The target was the IPT/TIG domain of BACOVA_02650 from Bacteroides ovatus: PYITRISATYPIKPGDQMTVIGGNFYEVQAVYLSTEQPAKDGTRPVDVQEITNYEVNNKYSQITLTAPA

The starting binder was an antibody Fv, numbered here sequentially along each chain: VH: EVQLVESGGGLVQPGGSLRLSCAASGFTFSDYWMNWVRQAPGKGLEWVGEIKNKADGYTTHYAESVKGRFTISRDDSKNSLYLQMNSLKTEDTAVYYCARLHSFVESALIRITFGAPWGQGTTVTVSS VL: DIVMTQTPLSLSVTPGQPASISCKSSQSLLNSFGFNMLNWVLQKPGQSPQRLIYEASHRSSGVPDRFSGSGSGTDFTLKISRVEAEDVGVYYCMQNLDLPTFGQGTKLEIK

Here is the predicted structure of the unmutated complex.
């Protein structure tokens, strides 16, 4: 599987709809969202949240999700 | 259904050679790094080596105990992973598993985790 | 290579009682995105290994909630809140931050 683009802009607000665009999204077991912008030096906070209400399209090329509260 | 099925195990004398195969199905084999892991009788799991995907240049790495004697290869068109074992020693006696040990993609916003299948194993016995 | 050290190596537990297994790594398993690249793998008698826990604390699909993983950096723990007969087997910690390495395994038995 691979990611090519994410249809989100900071800041991410609760209820925002997001699309992860890529390919070969077979057998997804977990999706995690980081609500903070990435640090410039590649370090970033351990503040990620599991998303359980995601959907994978029937071509396995997109994952849609709603940002949690 | 995701499956990994090893084959090619058998009895071989020290100094001999054997080639193992792993047939993958139910997932996009070419996207994943693949691994061989072995287990000697009554012992724990020992990582043998890896081969990366095309995007990462098909790079291989090996445990020190097998380096120079074992070669991992893959054929993405056949969804198949291979282990060529040369100069076999009695300590190479083990069940050999193929496994997907690196099963995620990540970016700054998103990490996606996938399944981590193991095959059923194939038995290699090296004895005189 | 990252060395993984498990304790205990053997555990005998009365059904319904808790069990706890420790795993220590020779270096931090945090990756650049802040995930602990630590997995727990179970091999039941006569079966192939199967991933139980990934990213230190997240259960694989179909794993009962009596299994929990915790820890960060170099120190990790697998807990079983109430051991059942089907939990027997050998538990391995495994890191996939770098070239994968396994702990020695912990054999869980029912007494």
């Amino acid at each position: 599987p691979y990611i090519t683009r994410i249809s989100a802009t900071y800041p991410i607000k609760p209820g925002d709809q997001m699309t992860v665009i890529g390919g070969n999204f077979y057998e997804v077991q977990a999706v995690y969202l980081s609500t903070e912008q990435p640090a410039k030096d590649g370090t970033r906070p351990v503040d990620v949240q599991e998303i359980t209400n995601y959907e994978v399209n029937n071509k396995y090329s997109q994952i849609t999700l709603t940002a949690p509260a | 259904e995701v499956q990994l099925v090893e084959s090619g195990g058998g009895l071989v004398q020290p100094g001999g050679s054997l080639r193992l195969s792993c047939a993958a199905s139910g997932f996009t084999f070419s996207d994943y790094w693949m691994n061989w892991v072995r287990q000697a009788p009554g012992k724990g799991l020992e990582w043998v080596g890896e081969i990366k995907n095309k995007a990462d240049g098909y790079t291989t790495h090996y445990a020190e105990s097998v380096k120079g004697r074992f070669t991992i290869s893959r054929d993405d068109s056949k969804n198949s992973l291979y282990l060529q074992m040369n100069s076999l020693k009695t300590e190479d006696t083990a069940v050999y598993y193929c496994a997907r040990l690196h099963s995620f993609v990540e970016s700054a916003l998103i990490r996606i985790t996938f399944g981590a299948p193991w095959g059923q194993g194939t038995t290699v016995t090296v004895s005189s | 290579d990252i060395v993984m050290t498990q304790t205990p190596l053997s555990l005998s537990v009365t059904p319904g009682q808790p069990a706890s297994i420790s795993c220590k790594s020779s270096q931090s398993l945090l990756n650049s995105f802040g995930f602990n690249m630590l997995n727990w793998v179970l091999q039941k008698p006569g079966q192939s290994p199967q991933r139980l826990i990934y990213e230190a604390s997240h259960r694989s699909s179909g794993v009962p909630d009596r299994f929990s993983g915790s820890g960060s950096g170099t120190d990790f723990t697998l807990k079983i809140s109430r051991v059942e007969a089907e939990d027997v087997g050998v538990y391995y910690c495994m890191q996939n931050l770098d070239l994968p390495t396994f702990g020695q395994g912990t054999k869980l038995e029912i007494k």

The site centred on a target strand running from Gln29 to Ser34, with which heavy-chain Leu109, Arg111 and Thr113 of CDR-H3 formed backbone hydrogen bonds. Heavy-chain Ile110, Ile112 and Phe114 lay against a hydrophobic surface that included target Ile3, Ile6, Val20, Phe25 and Val28, while the light chain gathered around target Tyr32. All structures and binding outcomes described here were computed, and none was measured.

The first candidate, heavy-chain I110W/R111F, was predicted to hurt binding severely. Ile110 had nestled among target Ile6, Val20 and Leu33, and Arg111 had lain against target Tyr32, but the mutant could not be placed reliably on the target. Tryptophan may have been too large for that aliphatic niche, although neither mutation was tested alone.

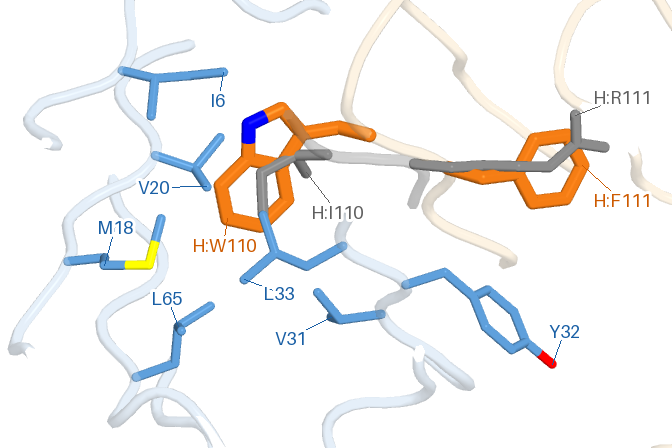
Heavy-chain I110W/R111F is shown near target Ile6, Val20, Tyr32 and Leu33, with old side chains gray, new ones orange and target residues blue. The close-ups each come from a single predicted structure, whose polar contacts are dashed; some don't hold up in repeat predictions, and the text doesn't count them.

Heavy-chain L109F with light-chain H58R appeared to have no effect on predicted binding. The phenylalanine reached beyond target Ile6 and Tyr10 to residues including Ile12 and Met18. The CDR-L2 arginine preserved a hydrogen bond to target Tyr32 and added a salt bridge to Glu50, yet the broader contact brought no net advantage.

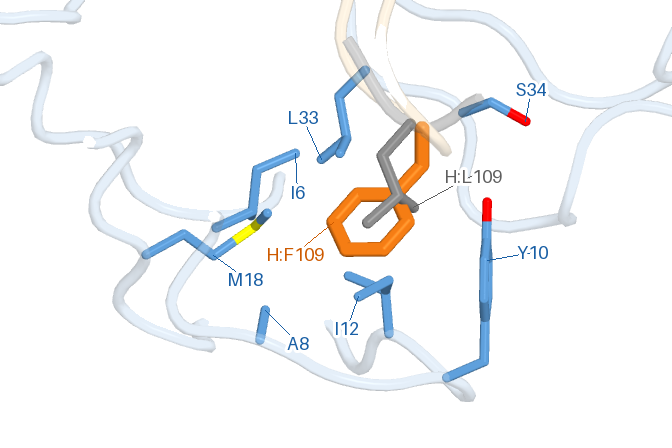
Heavy-chain L109F is shown with target Ile6, Tyr10, Ile12 and Met18.

Between the current lead, still the starting design, and a candidate combining heavy-chain D31S with light-chain Y54V, neither was the better predicted binder. Serine in CDR-H1 retained the hydrogen bond to target Asn24 but left Pro1, and the shorter framework valine gave up target Ala30.

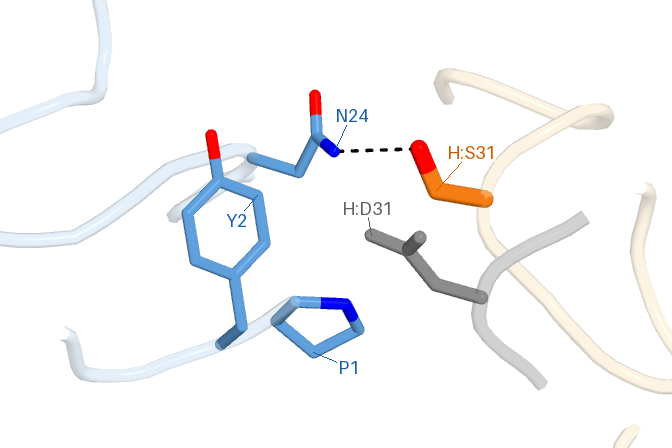
Heavy-chain D31S is shown with target Pro1, Tyr2 and Asn24.

Binding was modelled for heavy-chain A108W, which neither helped nor hurt. Alanine had touched target Pro38 and made a backbone hydrogen bond to Arg44. Tryptophan instead covered target Tyr10 and Ile12, while heavy-chain Leu109 lost target Ile6 and Tyr10, suggesting an even exchange of hydrophobic contacts.

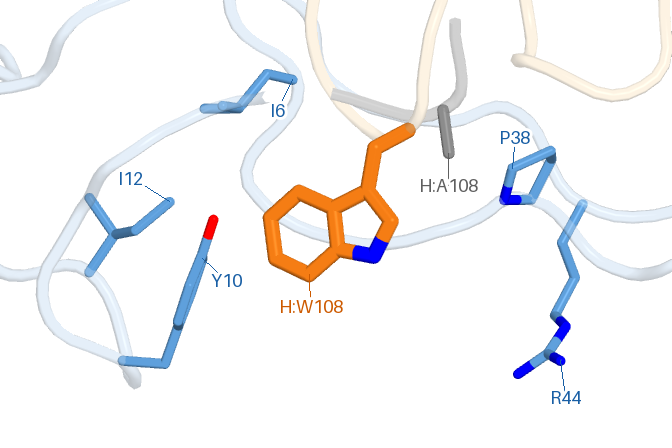
Heavy-chain A108W is shown with target Tyr10, Ile12, Pro38 and Arg44.

Heavy-chain S107G appeared to impair predicted binding. Both residues only grazed target Ile3 and Ile6, but heavy-chain Leu109 shifted from target Ile6 and Tyr10 toward Ser34 and Gln37. Glycine may have made the loop more flexible and thus costlier to order.

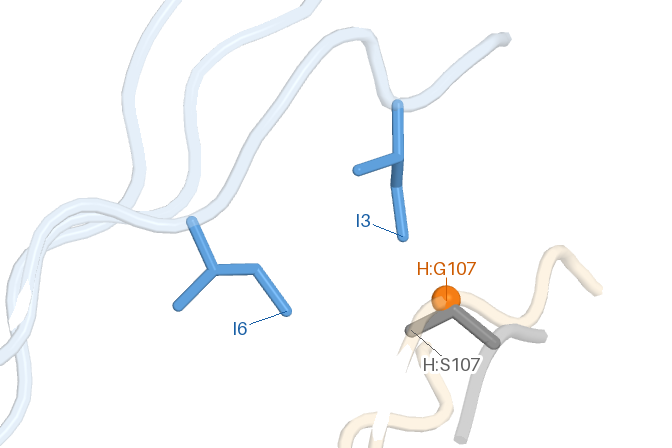
Heavy-chain S107G is shown with target Ile3 and Ile6.

Of the current lead and heavy-chain R111K/F114Y/A116S, the better predicted binder was the lead. Lysine reproduced arginine's contacts with target Tyr32, tyrosine exchanged target Phe25 for Glu27, and position 116 stayed off the interface. These modest changes did not single out a cause.

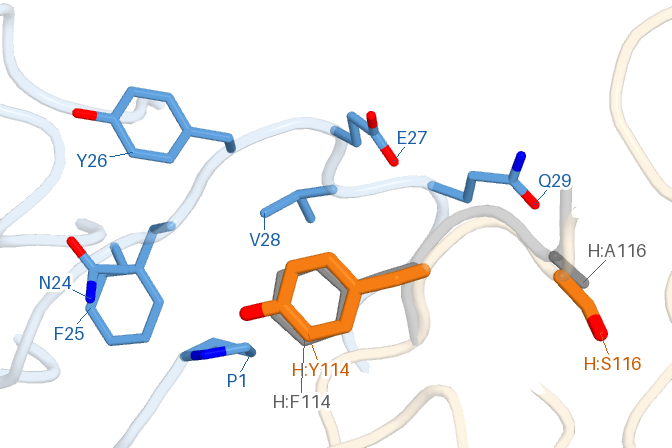
Heavy-chain F114Y/A116S is shown with target Pro1, Phe25, Tyr26, Glu27 and Val28.

Binding was computed for heavy-chain T113V with light-chain S60D, which helped, and this candidate became the current lead. Valine kept the backbone bonds to target Gln29 and Ala30 and added contact with Tyr32. Replacing a hydroxyl with a methyl plausibly suited that aromatic neighbour while preserving a branched, strand-favoring shape. Light-chain position 60 only brushed target Gln29 before and after, though its contribution could not be separated.

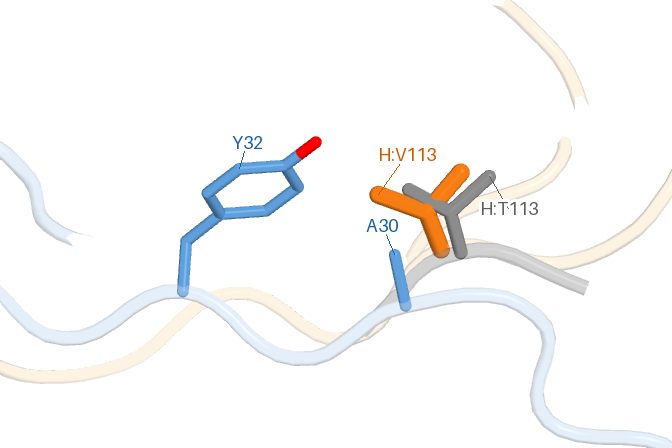
Heavy-chain T113V is shown with target Ala30 and Tyr32.

Heavy-chain F114Y with light-chain L30V/N36S was predicted to impair binding relative to the new lead. Tyrosine again traded target Phe25 for Glu27. In CDR-L1, shortening Leu30 removed its contact with target Pro45, while position 36 made no stable contact in either form.

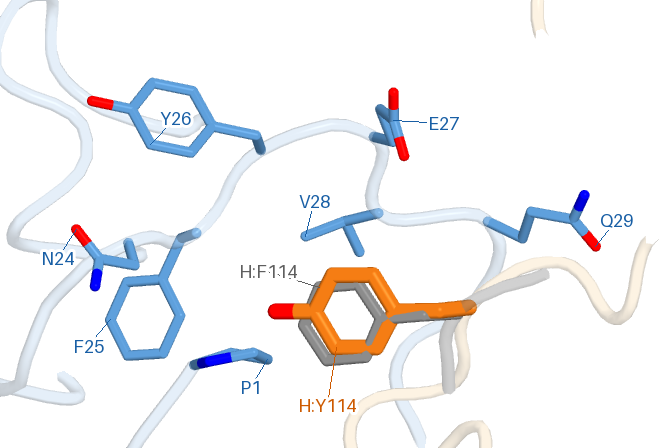
Heavy-chain F114Y is shown with target Pro1, Phe25, Tyr26 and Glu27.

Between the current lead and heavy-chain V105I, the prediction favored neither. The longer side chain added target Tyr2 to Pro1 and Ile3, but heavy-chain Ile110 lost target Val20, perhaps offsetting the gain.

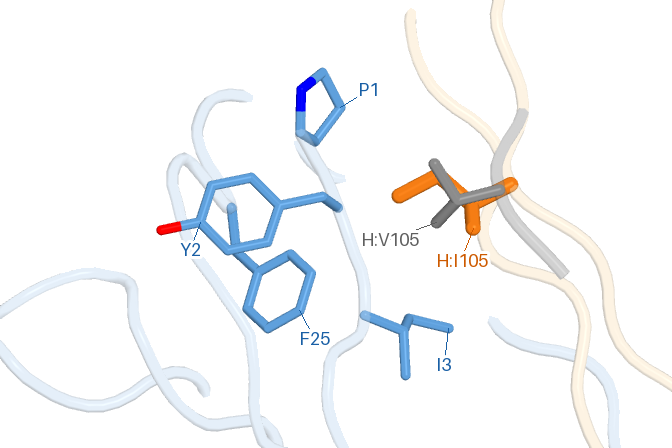
Heavy-chain V105I is shown with target Pro1, Tyr2 and Ile3.

Binding was modelled for heavy-chain V113Y with light-chain L30G/N36W, which made little difference. Tyrosine maintained valine's backbone bonds and its contact with target Tyr32. Glycine surrendered target Pro45, whereas tryptophan newly reached the target loop from Gly42 to Arg44, possibly in compensation.

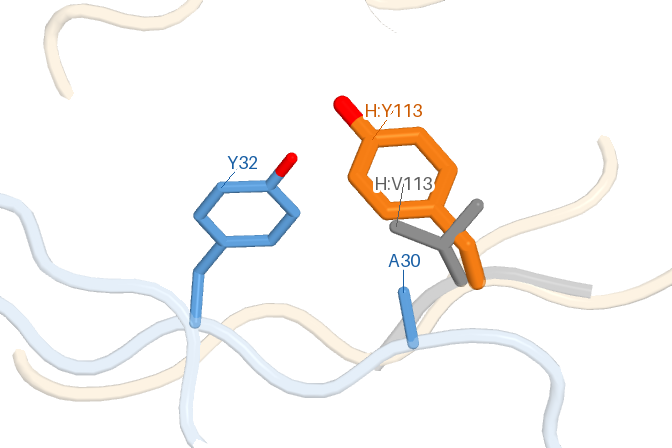
Heavy-chain V113Y is shown with target Ala30 and Tyr32.

Heavy-chain F114Y alone appeared to leave predicted binding unchanged. The ring held target Pro1 and Val28 while exchanging Phe25 and Tyr26 for Glu27. Because the added hydroxyl was tolerated, the earlier losses with this mutation probably depended on its companions.

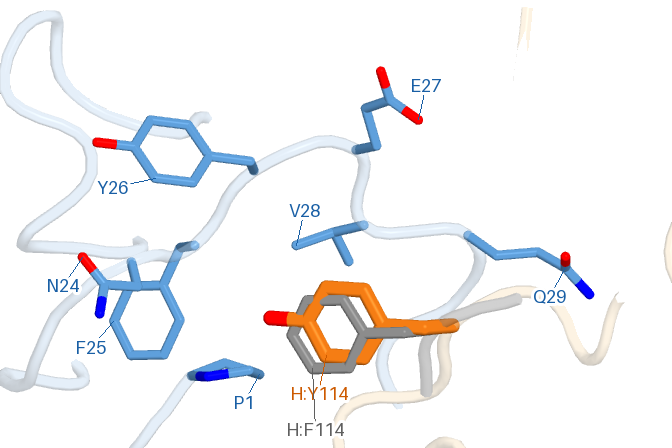
Heavy-chain F114Y is shown with target Pro1, Phe25, Glu27 and Val28.

Of the current lead and heavy-chain E106V/F114L with light-chain N36I, the lead was by far the better predicted binder. No dependable bound arrangement emerged for the candidate. Heavy-chain Glu106 and light-chain Asn36 had made little or no contact, so suspicion fell on losing the Phe114 ring from beside target Phe25 and Tyr26, although an effect on loop shape was also possible.

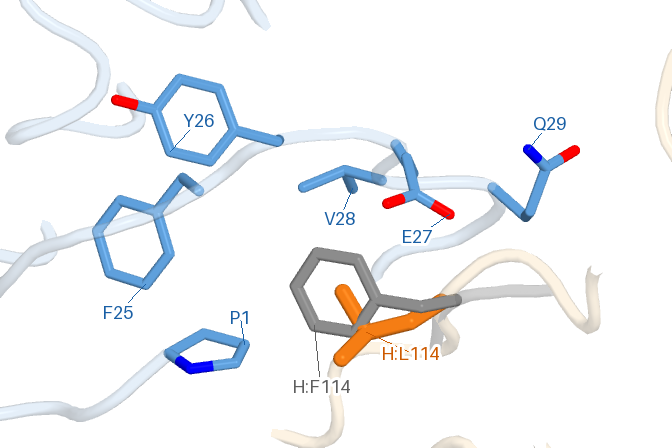
Heavy-chain F114L is shown with target Pro1, Phe25, Tyr26 and Val28.

Binding was computed for heavy-chain F114Y with light-chain H58R, which neither helped nor hurt. Tyrosine once more took up target Glu27 in place of Phe25. Arginine lay against target Tyr32, as histidine had, and added a hydrogen bond to it without evident benefit.

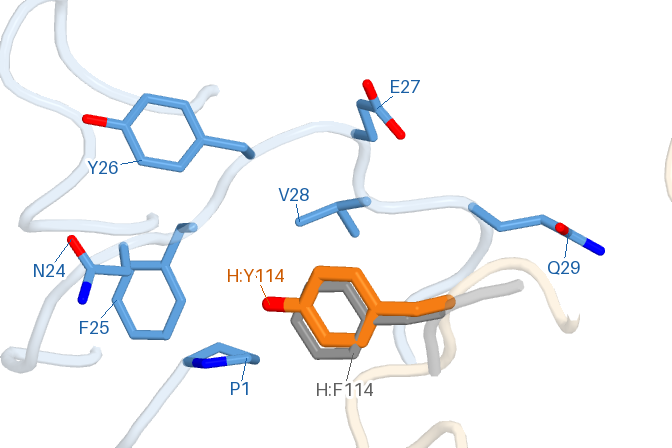
Heavy-chain F114Y is shown with target Phe25, Tyr26, Glu27 and Val28.

Heavy-chain R111Y with light-chain N31Y/H58R appeared to improve predicted binding, and all three mutations entered the current lead. Heavy-chain Arg111 had by then held target Tyr32 only through the backbone; tyrosine kept that bond and added packing, plausibly between the two rings. Light-chain position 31 remained out of contact and position 58 stayed against target Tyr32. The contacts therefore pointed to R111Y, but no candidate isolated it.

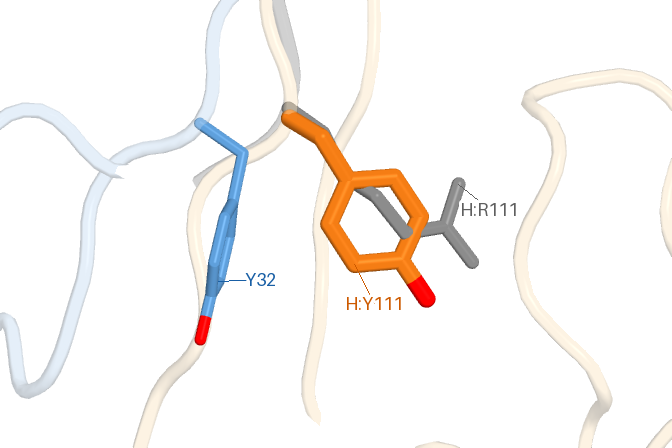
Heavy-chain R111Y is shown with target Tyr32.

Between this lead and heavy-chain D31W/Y32H with light-chain D60N, the better predicted binder was probably the lead. Tryptophan touched target Tyr2 and Asn24 but lacked aspartate's hydrogen bond to Asn24, while histidine preserved contact with target Pro1. Light-chain Asp60 had come to form a hydrogen bond with target Gln29, which asparagine merely skimmed. Losing these charged acceptors may have been costly.

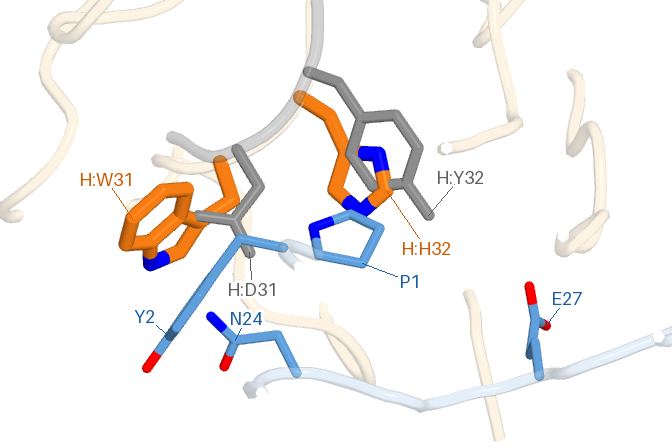
Heavy-chain D31W/Y32H is shown with target Pro1, Tyr2 and Asn24.

Binding was modelled for light-chain L97R, which helped slightly and was carried into the current lead. Neither leucine nor arginine at this CDR-L3 position made lasting contact with the target, so the contacts left the gain unexplained.

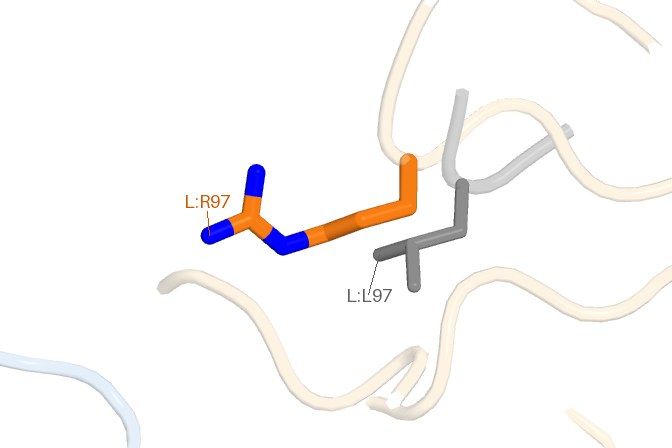
Light-chain L97R is shown with no target residue near enough to be drawn.

Heavy-chain D31N with light-chain F33G/R58I was predicted to impair binding greatly. Asparagine retained the hydrogen bond to target Asn24, and isoleucine still touched target Tyr32, although light-chain Tyr54 lost its hydrogen bond there. The clearest change was in CDR-L1, where Phe33 had covered target Ser34, Pro38 and Val48 and glycine scarcely reached the surface.

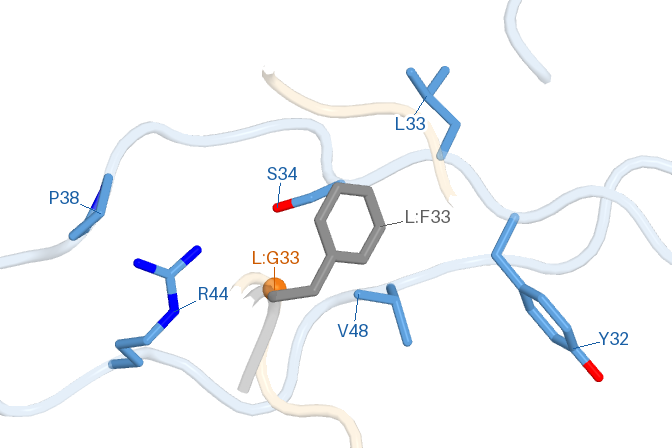
Light-chain F33G is shown with target Ser34, Pro38, Arg44 and Val48.

Of the current lead and light-chain F33G/F35M, the lead was much the better predicted binder. Glycine again vacated the patch around target Pro38, and methionine kept target Val48 but lost Tyr32. Two large losses sharing F33G suggested that this ring was an anchor, though it was never removed alone.

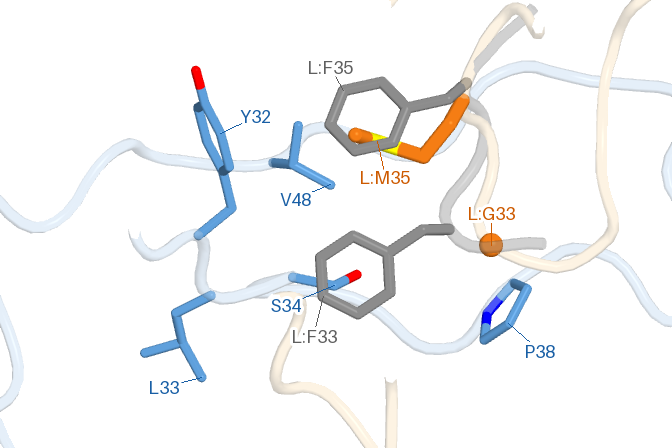
Light-chain F33G/F35M is shown with target Tyr32, Ser34, Pro38 and Val48.

The best design overall carried heavy-chain R111Y/T113V and light-chain N31Y/H58R/S60D/L97R, and was predicted to bind far better than the start. Its sequence was: VH: EVQLVESGGGLVQPGGSLRLSCAASGFTFSDYWMNWVRQAPGKGLEWVGEIKNKADGYTTHYAESVKGRFTISRDDSKNSLYLQMNSLKTEDTAVYYCARLHSFVESALIYIVFGAPWGQGTTVTVSS VL: DIVMTQTPLSLSVTPGQPASISCKSSQSLLYSFGFNMLNWVLQKPGQSPQRLIYEASRRDSGVPDRFSGSGSGTDFTLKISRVEAEDVGVYYCMQNRDLPTFGQGTKLEIK

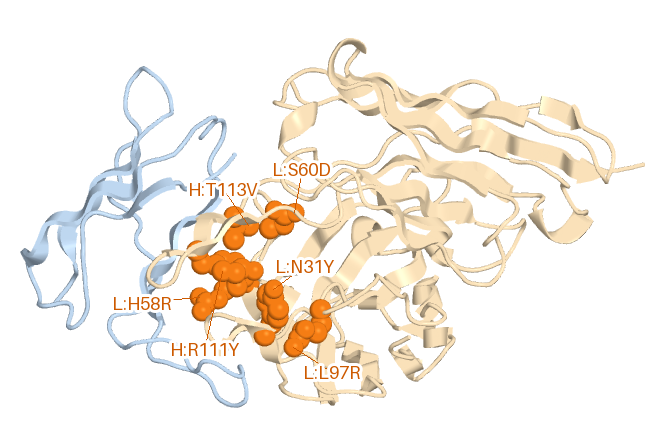
The final complex is shown with the target pale blue, the binder pale orange and the side chains that differ from the start as orange spheres.

Taken together, the predictions favored a CDR-H3 that paired with the target strand through the backbone of heavy-chain positions 109, 111 and 113. Its hydrophobic face carried isoleucines at 110 and 112 and an aromatic ring, phenylalanine or tyrosine, at 114. Toward target Tyr32, the favored designs presented tyrosine at heavy-chain 111 and valine at 113, supported by light-chain Phe35, Tyr54 and Arg58. Light-chain Phe33 covered the patch around target Pro38, and hydrogen-bonding side chains at heavy-chain 31 and light-chain 60 met target Asn24 and Gln29.

The predictions disfavored glycine at heavy-chain 107, as well as combinations that put tryptophan at heavy-chain 110 or removed the ring from heavy-chain 114 or light-chain 33. Larger hydrophobic side chains at heavy-chain 105, 108 and 109 were tolerated but brought no predicted gain.